The binder covers a patch of β-strand and adjoining loops on a ubiquitin Mut7-C domain-containing protein from Eubacteriales, where aromatic and aliphatic side chains lie among several acidic ones. The binder is a 125-residue nanobody (VHH).

Target sequence: MKCCSVRFYAELNDFFPRERRQVAFNHFFSGQPTIKDLIESLGAPHTEVDLILINGESVEFSRRVQNGDRISVYPVFETINISSIIHVRPFGSGGP

Starting nanobody sequence: DVQLVESGGGLVQPGGSLRLSCAASGRTISTYISGWFRQAPGKAREFVVAISSSGRTIDAVSLEGRFTISRDNAKNTVYLQINSLRPEDTAVYYCASVPERYGGLKGLFSSDAYWGQGTLVTVSS

Predicted complex (target, then binder):
């Protein structure tokens, strides 16, 4: 059984119950999930995520979560972006 | 190109406050995403806080709300207000800015971001 610390920021908290909002919480897991799968298993859609920090470093969605990781997840900062030019999305997502 | 110059660092006591400035030149940064990072001795640089072109802010270490970013477009300057200073806040603080079209918050972590040279904040009694 592995454990990581996770905190979601800003409007990403709308996907969580009150006791998990605006705080870091422990998450217990097994295997070697990607950070994408872990985020979605917690209830936040990956399409709402812009920046993921693990132990203070920016990571891609494919990074595997390790025991003891400290994870911070930030929303799409410019979510009303009509131009849809954010490169996090072009690898298989379209957008306006 | 954009040049960023941080100022306002210095020696402060625990519990004190400090305001850092990041003056931009070369281009106006009103449509940029700007942010603050810090690097303590022997540690990796860490994200502190960012402000969007529309004035939206997001903090990385805001578990306690001690770090507030602001921007004065007329002065082409970004500020960091640090309150309730602790010894662990001792670090070189860097300002970064990136044009908004290069991405959202993650753009500050890209090679396209402009960086200042940093200003040292030391917290000790």
């Amino acid at each position: 059984m592995k454990c990581c610390s996770v905190r979601f920021y800003a409007e990403l908290n709308d996907f969580f119950p009150r006791e998990r909002r605006q705080v870091a919480f422990n998450h217990f897991f097994s295997g070697q999930p990607t950070i994408k799968d872990l985020i979605e298993s917690l209830g936040a859609p990956h399409t709402e995520v812009d920046l993921i920090l693990i132990n203070g470093e920016s990571v891609e969605f494919s990074r595997r979560v390790q025991n003891g990781d400290r994870i911070s997840v930030y929303p799409v900062f410019e979510t009303i972006n009509i131009s849809s030019i954010i490169h996090v999305r072009p690898f298989g997502s379209g957008g306006p | 190109d954009v040049q960023l110059v941080e100022s306002g660092g210095g020696l402060v006591q625990p519990g004190g406050s400090l305001r850092l400035s990041c003056a931009a030149s070369g281009r106006t940064i009103s449509t940029y995403i700007s942010g603050w990072f810090r690097q303590a001795p022997g540690k990796a640089r860490e994200f502190v806080v960012a402000i969007s072109s529309s004035g939206r802010t997001i903090d990385a270490v805001s578990l306690e709300g001690r770090f507030t970013i602001s921007r004065d477009n007329a002065k082409n300057t970004v500020y960091l207000q640090i309150n309730s200073l602790r010894p662990e806040d001792t670090a070189v603080y860097y300002c970064a800015s990136v044009p908004e079209r290069y991405g959202g918050l993650k753009g500050l972590f890209s090679s396209d971001a402009y960086w200042g040279q940093g200003t040292l904040v030391t917290v000790s009694s």

All structures here are computed rather than measured, as is every verdict on whether a substitution strengthens, weakens or maintains binding. Residues are numbered sequentially along each chain, not by an antibody convention. Each mutant is made from, and compared with, the best design so far, called the incumbent.

## Mutant 1: A50P

Ala50, in CDR2 of the binder, rests against target Phe77. A50P is predicted to leave the binder's hold on the target much tighter than in the starting design. Pro50 still meets Phe77, and binder framework residue Phe47 gains a contact with target Leu51. So small a change in contacts hardly explains the gain; the proline ring may fit Phe77 better or steady the local backbone. This mutant becomes the incumbent.

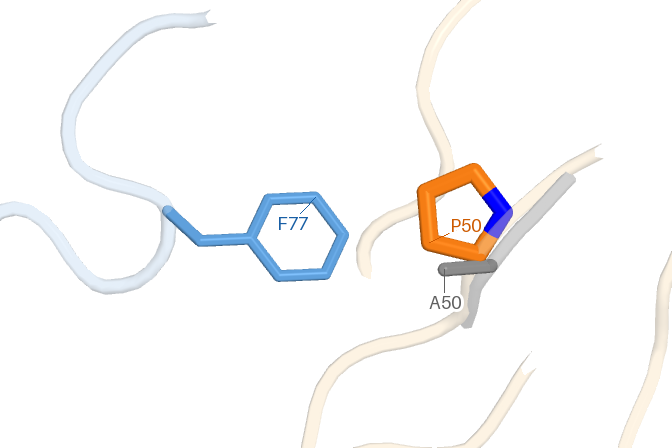
A50P beside target Phe77, with the old side chain in gray, the new one in orange and the target in blue. These views use one predicted model apiece and draw its polar contacts as dashes; the text goes by what most predictions agree on, which may be fewer bonds.

## Mutant 2: R56K

Binder Arg56, in CDR2, forms a salt bridge with target Glu11, hydrogen-bonds to the backbone of Val76 and Phe77, and lies against Phe77. The computed effect of R56K on binding, judged against the incumbent, is neutral. Lys56 keeps the salt bridge and the packing but not the hydrogen bonds, which suggests that a long, positive side chain supplies most of what is needed here. Arg56 is retained.

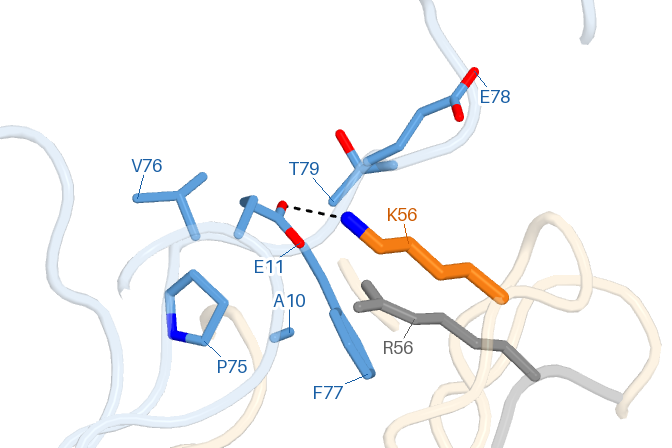
R56K with nearby target residues, including Glu11, Val76 and Phe77.

## Mutant 3: E100A

Glu100, in the binder's CDR3, sits close to target Glu78, which carries the same charge. The E100A mutant is set against the incumbent, and its predicted binding is superior. Ala100 packs against Glu78, and the benefit probably comes from relieving repulsion between two carboxylates. It outweighs the loss of two contacts, binder Phe47 with target Leu51 and binder Val61 with target Arg7. The incumbent is now A50P+E100A.

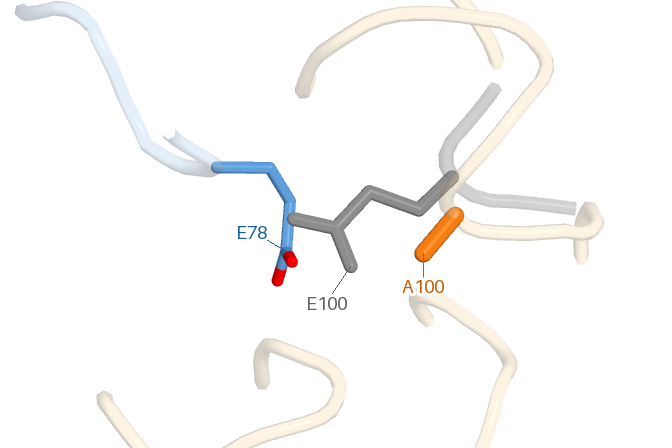
E100A next to target Glu78.

## Mutant 4: K106T

Binder Lys106, in CDR3, forms a salt bridge with target Glu60, touches Leu51 and hydrogen-bonds to Asp50 through its own backbone. Carrying K106T, the modelled complex appears about as stable as the incumbent. Thr106 keeps only the Leu51 contact. The polar interactions seem to add little net benefit, as is common when water competes for them. The substitution is not adopted.

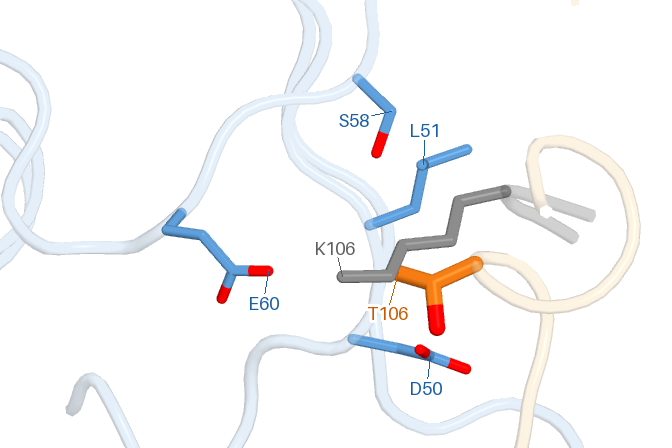
K106T with target Asp50, Leu51, Ser58 and Glu60.

## Mutant 5: P50A

Binder Pro50 lies against target Phe77, and P50A restores the starting residue. The reversion leaves the predicted hold on the target much looser than the incumbent's. Ala50 still touches Phe77, but binder Phe47 loses target Leu53 and binder Ile58 loses target Tyr9. Proline may therefore help by positioning its neighbors, and it stays.

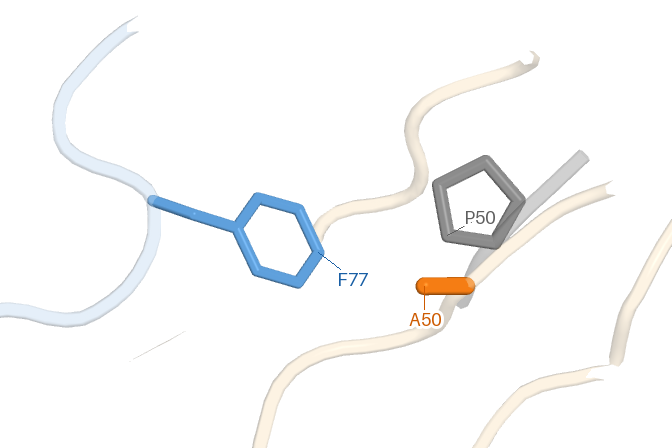
P50A beside target Phe77.

## Mutant 6: P50G

P50G removes the side chain with which binder Pro50 meets target Phe77. Its predicted effect on binding, relative to the incumbent, is a large reduction. Gly50 hardly reaches Phe77, and binder Leu105 parts from target Leu51. New backbone-to-backbone hydrogen bonds from binder Gly103 to target Phe77 and Glu78 do not compensate. Lost packing and a more flexible backbone are plausible causes.

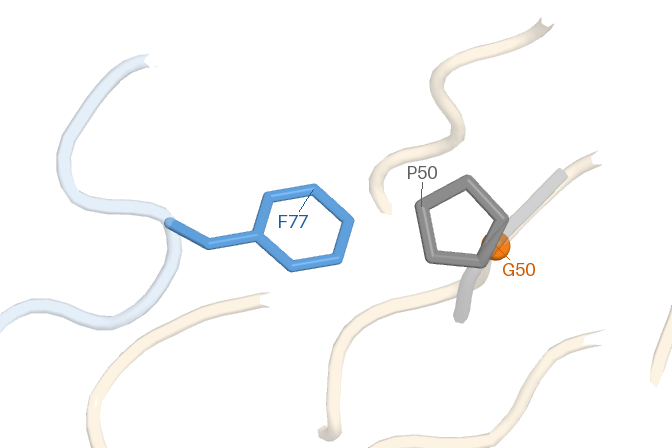
P50G shown with target Phe77.

## Mutant 7: G104L

Binder Gly104, in CDR3, only grazes target Asp50 and Glu78. When the G104L mutant is compared with the incumbent, its computed binding is inferior. Leu104 does make contact with Asp50, but a hydrocarbon side chain is a poor partner for a carboxylate. The loop may also depend on a backbone shape that glycine adopts more easily.

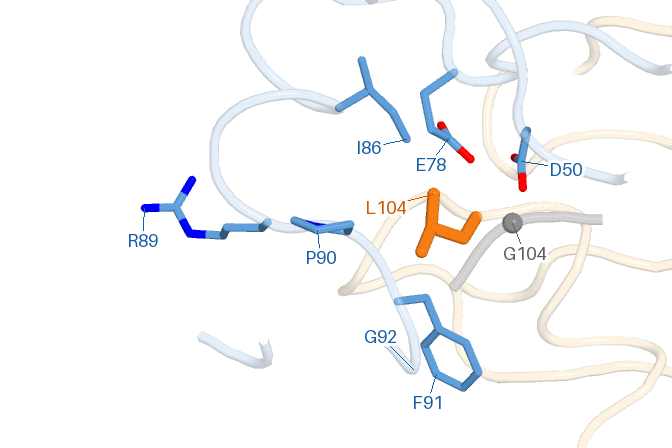
G104L with surrounding target residues, including Asp50 and Glu78.

## Mutant 8: T57P

Thr57, in the binder's CDR2, has only marginal contact with target Phe77. With T57P, the modelled complex appears far less stable than the incumbent. Pro57 makes no lasting contact with the target, and both its neighbors suffer: Arg56 loses its hydrogen bond to the backbone of target Val76, and Ile58 loses target Pro75. Proline, which restricts the backbone and lacks an amide hydrogen, probably distorts this segment.

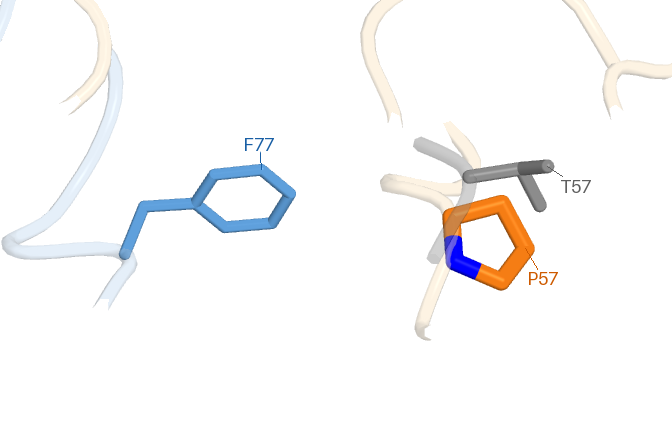
T57P near target Phe77.

## Mutant 9: F109D

Binder Phe109, in CDR3, covers target Leu51, Leu53 and Ser58. F109D is predicted to leave the binder's grip far looser than the incumbent's. Asp109 touches Ser58 and hydrogen-bonds to its backbone but leaves both leucines, although binder Phe47 picks up Leu51. The likely cost is that of replacing an aromatic ring with a charge beside a hydrophobic patch.

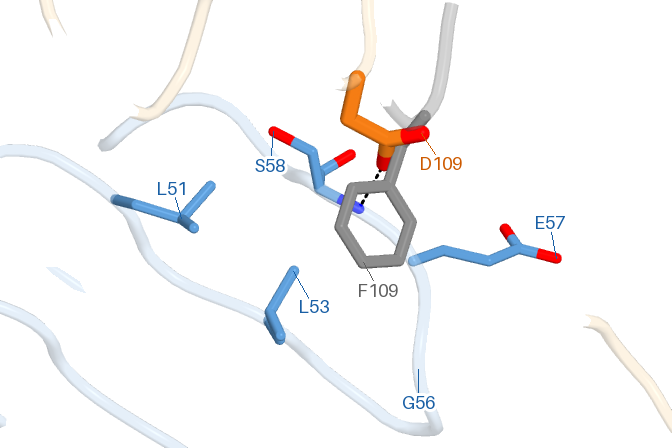
F109D with target residues including Leu51, Leu53 and Ser58.

## Mutant 10: L105Y

Binder Leu105, in CDR3, nestles among target Leu51, Tyr74 and Phe77, while its backbone hydrogen-bonds to Asp50. Judged against the incumbent, the computed effect of L105Y is a steep reduction in binding. Tyr105 retains only the hydrogen bond and the Phe77 contact. Binder Ile33 and Pro50 both separate from Phe77, and binder Arg56 loses its bond to target Val76. The larger, rigid ring probably does not fit and disturbs the surrounding packing.

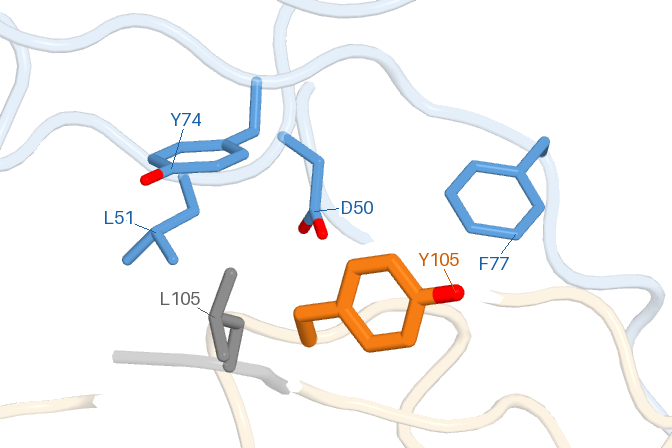
L105Y among target Asp50, Leu51, Tyr74 and Phe77.

## Mutant 11: P50L

P50L puts a larger hydrophobic residue where binder Pro50 touches target Phe77. Set against the incumbent, this mutant has far inferior predicted binding. The binder shifts on the target, and Leu50 finds no consistent contact. Binder Ile33, Phe47 and Arg56 lose their links to target Phe77, Tyr74 and Val76, respectively, while binder Leu105 gains packing against target Asp50. There appears to be too little room for leucine.

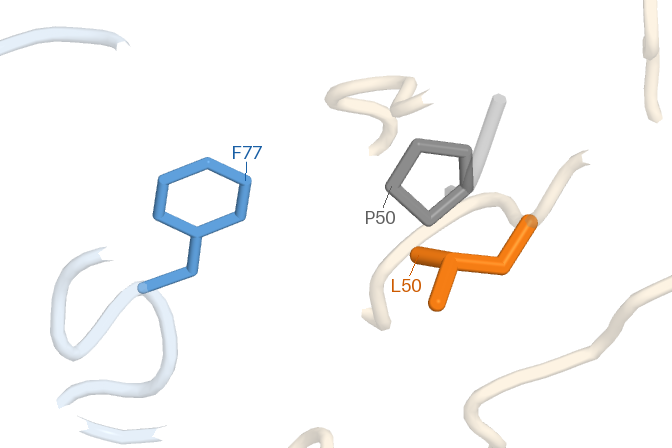
P50L next to target Phe77.

## Mutant 12: S52G

Binder Ser52, in CDR2, also borders target Phe77. Carrying S52G, the complex is computed to be roughly as stable as the incumbent. Gly52 only brushes Phe77 and Glu78, and binder Ala100 loses its contact with Glu78. The serine side chain thus seems to contribute little, but its removal brings no clear advantage and Ser52 remains.

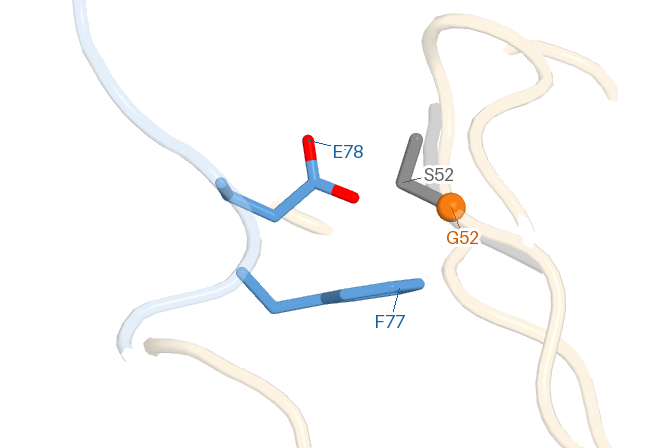
S52G with target Phe77 and Glu78.

## Mutant 13: I33T

Ile33, in the binder's CDR1, leans on target Phe77 and Glu78. I33T leaves the predicted hold on the target tighter than the incumbent's. Thr33 preserves the Phe77 contact and forms a hydrogen bond to Glu78. Threonine probably suits this boundary because it offers both a methyl group for nonpolar packing and a hydroxyl for the acidic neighbor. The incumbent becomes I33T+A50P+E100A.

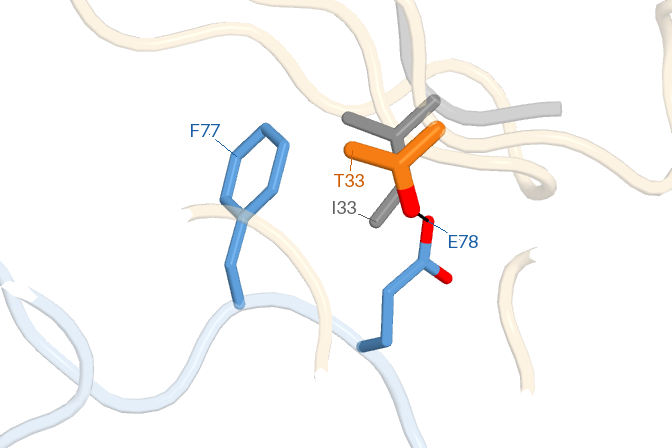
I33T beside target Phe77 and Glu78.

## Mutant 14: P50S

P50S exchanges binder Pro50, still resting on target Phe77, for a small polar residue. The expected effect on binding, against the new incumbent, is a large reduction. Ser50 touches Phe77, but binder Ile58 loses target Tyr9, as it does with alanine at position 50. Merely touching Phe77 seems insufficient, which again points to the shape or rigidity of proline.

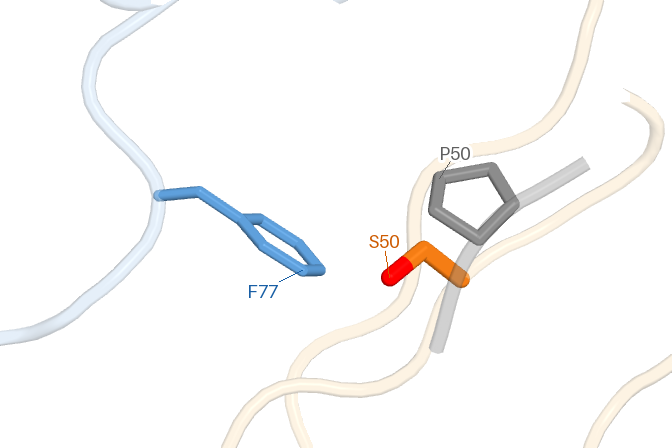
P50S alongside target Phe77.

## Mutant 15: A100E

Binder Ala100 sits against target Glu78, and A100E returns it to glutamate. The mutant is weighed against the incumbent, and its computed binding is far inferior. Glu100 again brings a negative charge close to Glu78, and the backbone of binder Lys106 loses its hydrogen bond to target Asp50. Together with mutant 3, this supports charge repulsion as the explanation.

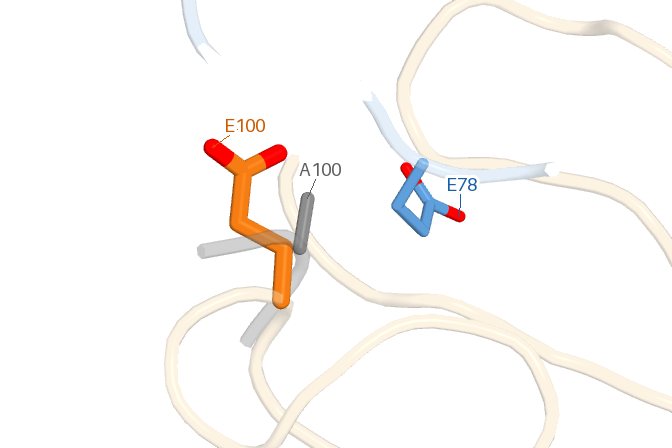
A100E next to target Glu78.

## Mutant 16: F109L

F109L substitutes an aliphatic side chain for the ring of binder Phe109, which spans target Leu51, Leu53 and Ser58. With this substitution, the modelled complex appears much less stable than the incumbent. Leu109 reaches Leu51 and Ser58 but not Leu53, and binder Leu105 adds packing against target Asp50. Hydrophobic character alone seems inadequate, and the breadth of the ring probably matters.

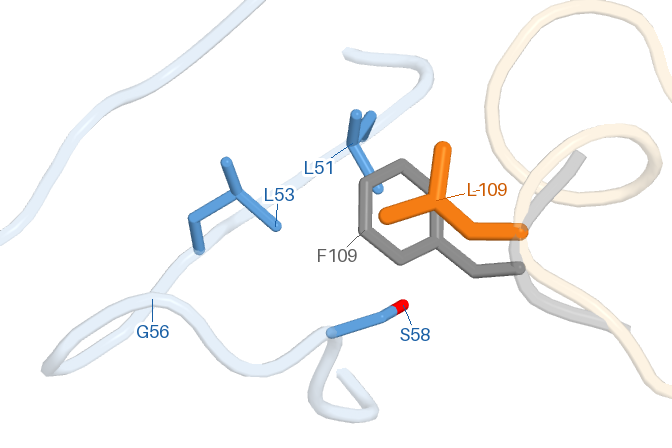
F109L with target Leu51, Leu53, Gly56 and Ser58.

## Mutant 17: F109V

F109V places a still smaller residue where binder Phe109 meets target Leu51, Leu53 and Ser58. It is predicted to leave the hold on the target looser than the incumbent's. Valine touches only Leu51, so every replacement tried here gives up Leu53, consistent with a need to cover both leucines. The contacts do not explain why valine costs less than leucine.

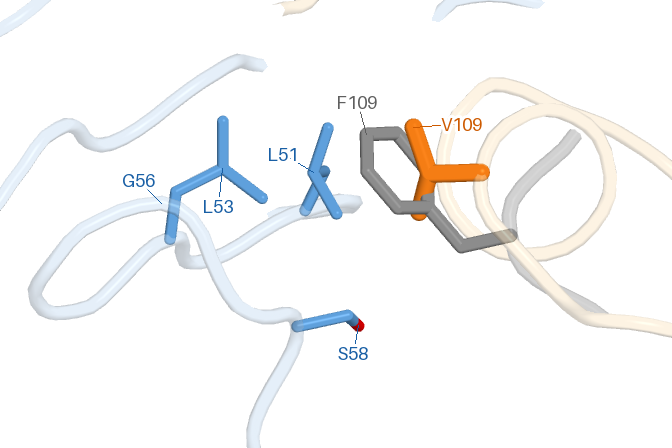
F109V near target Leu51, Leu53, Gly56 and Ser58.

## Mutant 18: R56P

In the incumbent, binder Arg56 pairs with target Glu11, hydrogen-bonds to the Val76 backbone and lies along Phe77. By comparison, the predicted effect of R56P on binding is a large reduction. Pro56 has no persistent target contact. Binder Thr33 and Pro50 lose Phe77, and binder Ile58 loses target Tyr9, although Pro50 now touches target Tyr74 and binder Lys106 packs against target Asp50. Unlike lysine, proline offers neither charge nor reach, and it may also reshape CDR2.

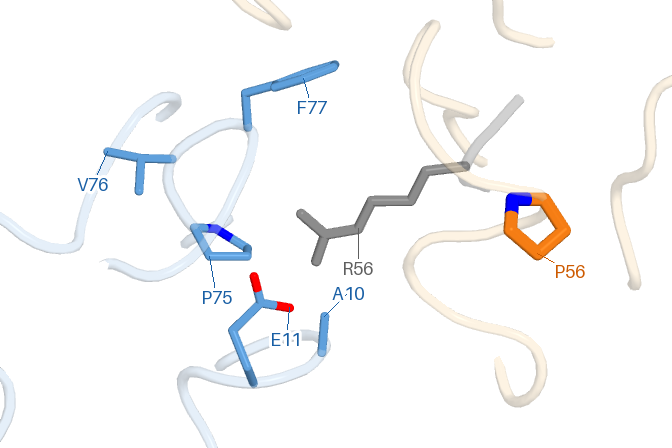
R56P with target residues including Glu11, Val76 and Phe77.

## Mutant 19: S52Y

S52Y introduces an aromatic ring where binder Ser52 adjoins target Phe77. Set against the incumbent, the mutant shows far inferior computed binding. Tyr52 contacts Phe77, but binder Thr33 and Pro50 no longer do, and Thr33 loses its hydrogen bond to target Glu78. Since glycine is tolerated here, the likely problem is bulk that displaces the other partners of Phe77. The incumbent is unchanged.

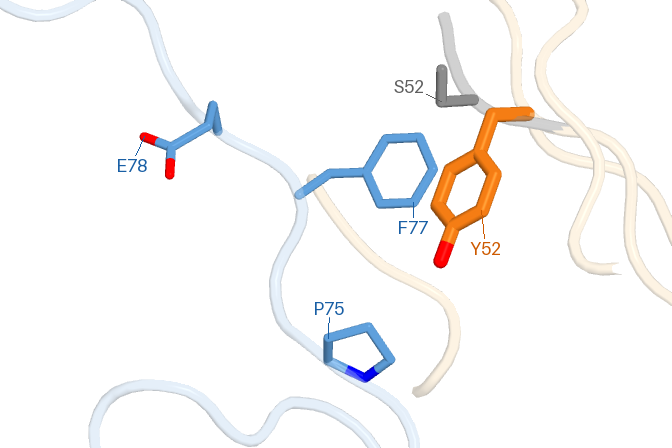
S52Y with target Pro75, Phe77 and Glu78.

## The final design and what the target favors

The best design overall is I33T+A50P+E100A, reached with mutant 13. Its predicted binding is far better than that of the starting nanobody, and its interface is modelled with moderate confidence.

Final nanobody sequence: DVQLVESGGGLVQPGGSLRLSCAASGRTISTYTSGWFRQAPGKAREFVVPISSSGRTIDAVSLEGRFTISRDNAKNTVYLQINSLRPEDTAVYYCASVPARYGGLKGLFSSDAYWGQGTLVTVSS

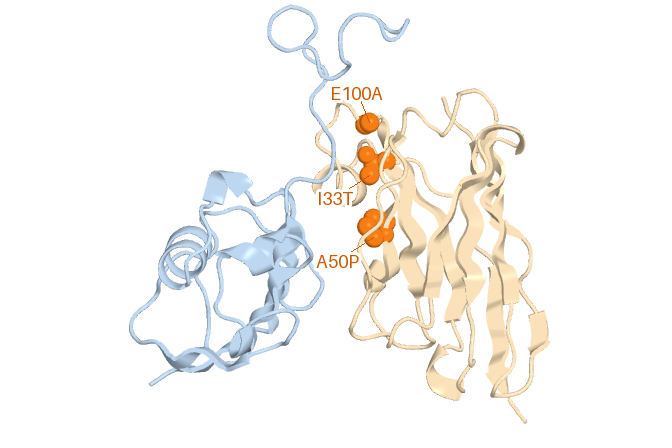
The whole final complex, with the target in pale blue, the binder in pale orange and the side chains that differ from the start as orange spheres.

The predictions favor a binder that fits closely around target Phe77, using Thr33, Pro50, Ser52, Arg56, Ile58 and Leu105. Proline is strongly preferred at position 50 over alanine, glycine, serine and leucine. Position 52 is best kept small, and position 105 favors leucine over tyrosine. Position 56 suits a long, positive side chain, arginine or lysine, that reaches target Glu11. Target Leu51 and Leu53 form a second hydrophobic anchor, best covered by phenylalanine at binder position 109. Binder Phe47 and Ile58 add packing, and binder Ser53 hydrogen-bonds to target Glu78, but these three positions are untested.

Near target Glu78, the predictions favor a small hydrogen-bond donor at binder position 33 and an uncharged residue such as alanine at 100, whereas the salt bridge from binder Lys106 to target Glu60 appears dispensable. They disfavor acidic residues at 100 and 109, smaller side chains at 109, added bulk at 50, 52, 104 and 105, and proline at 56 or 57.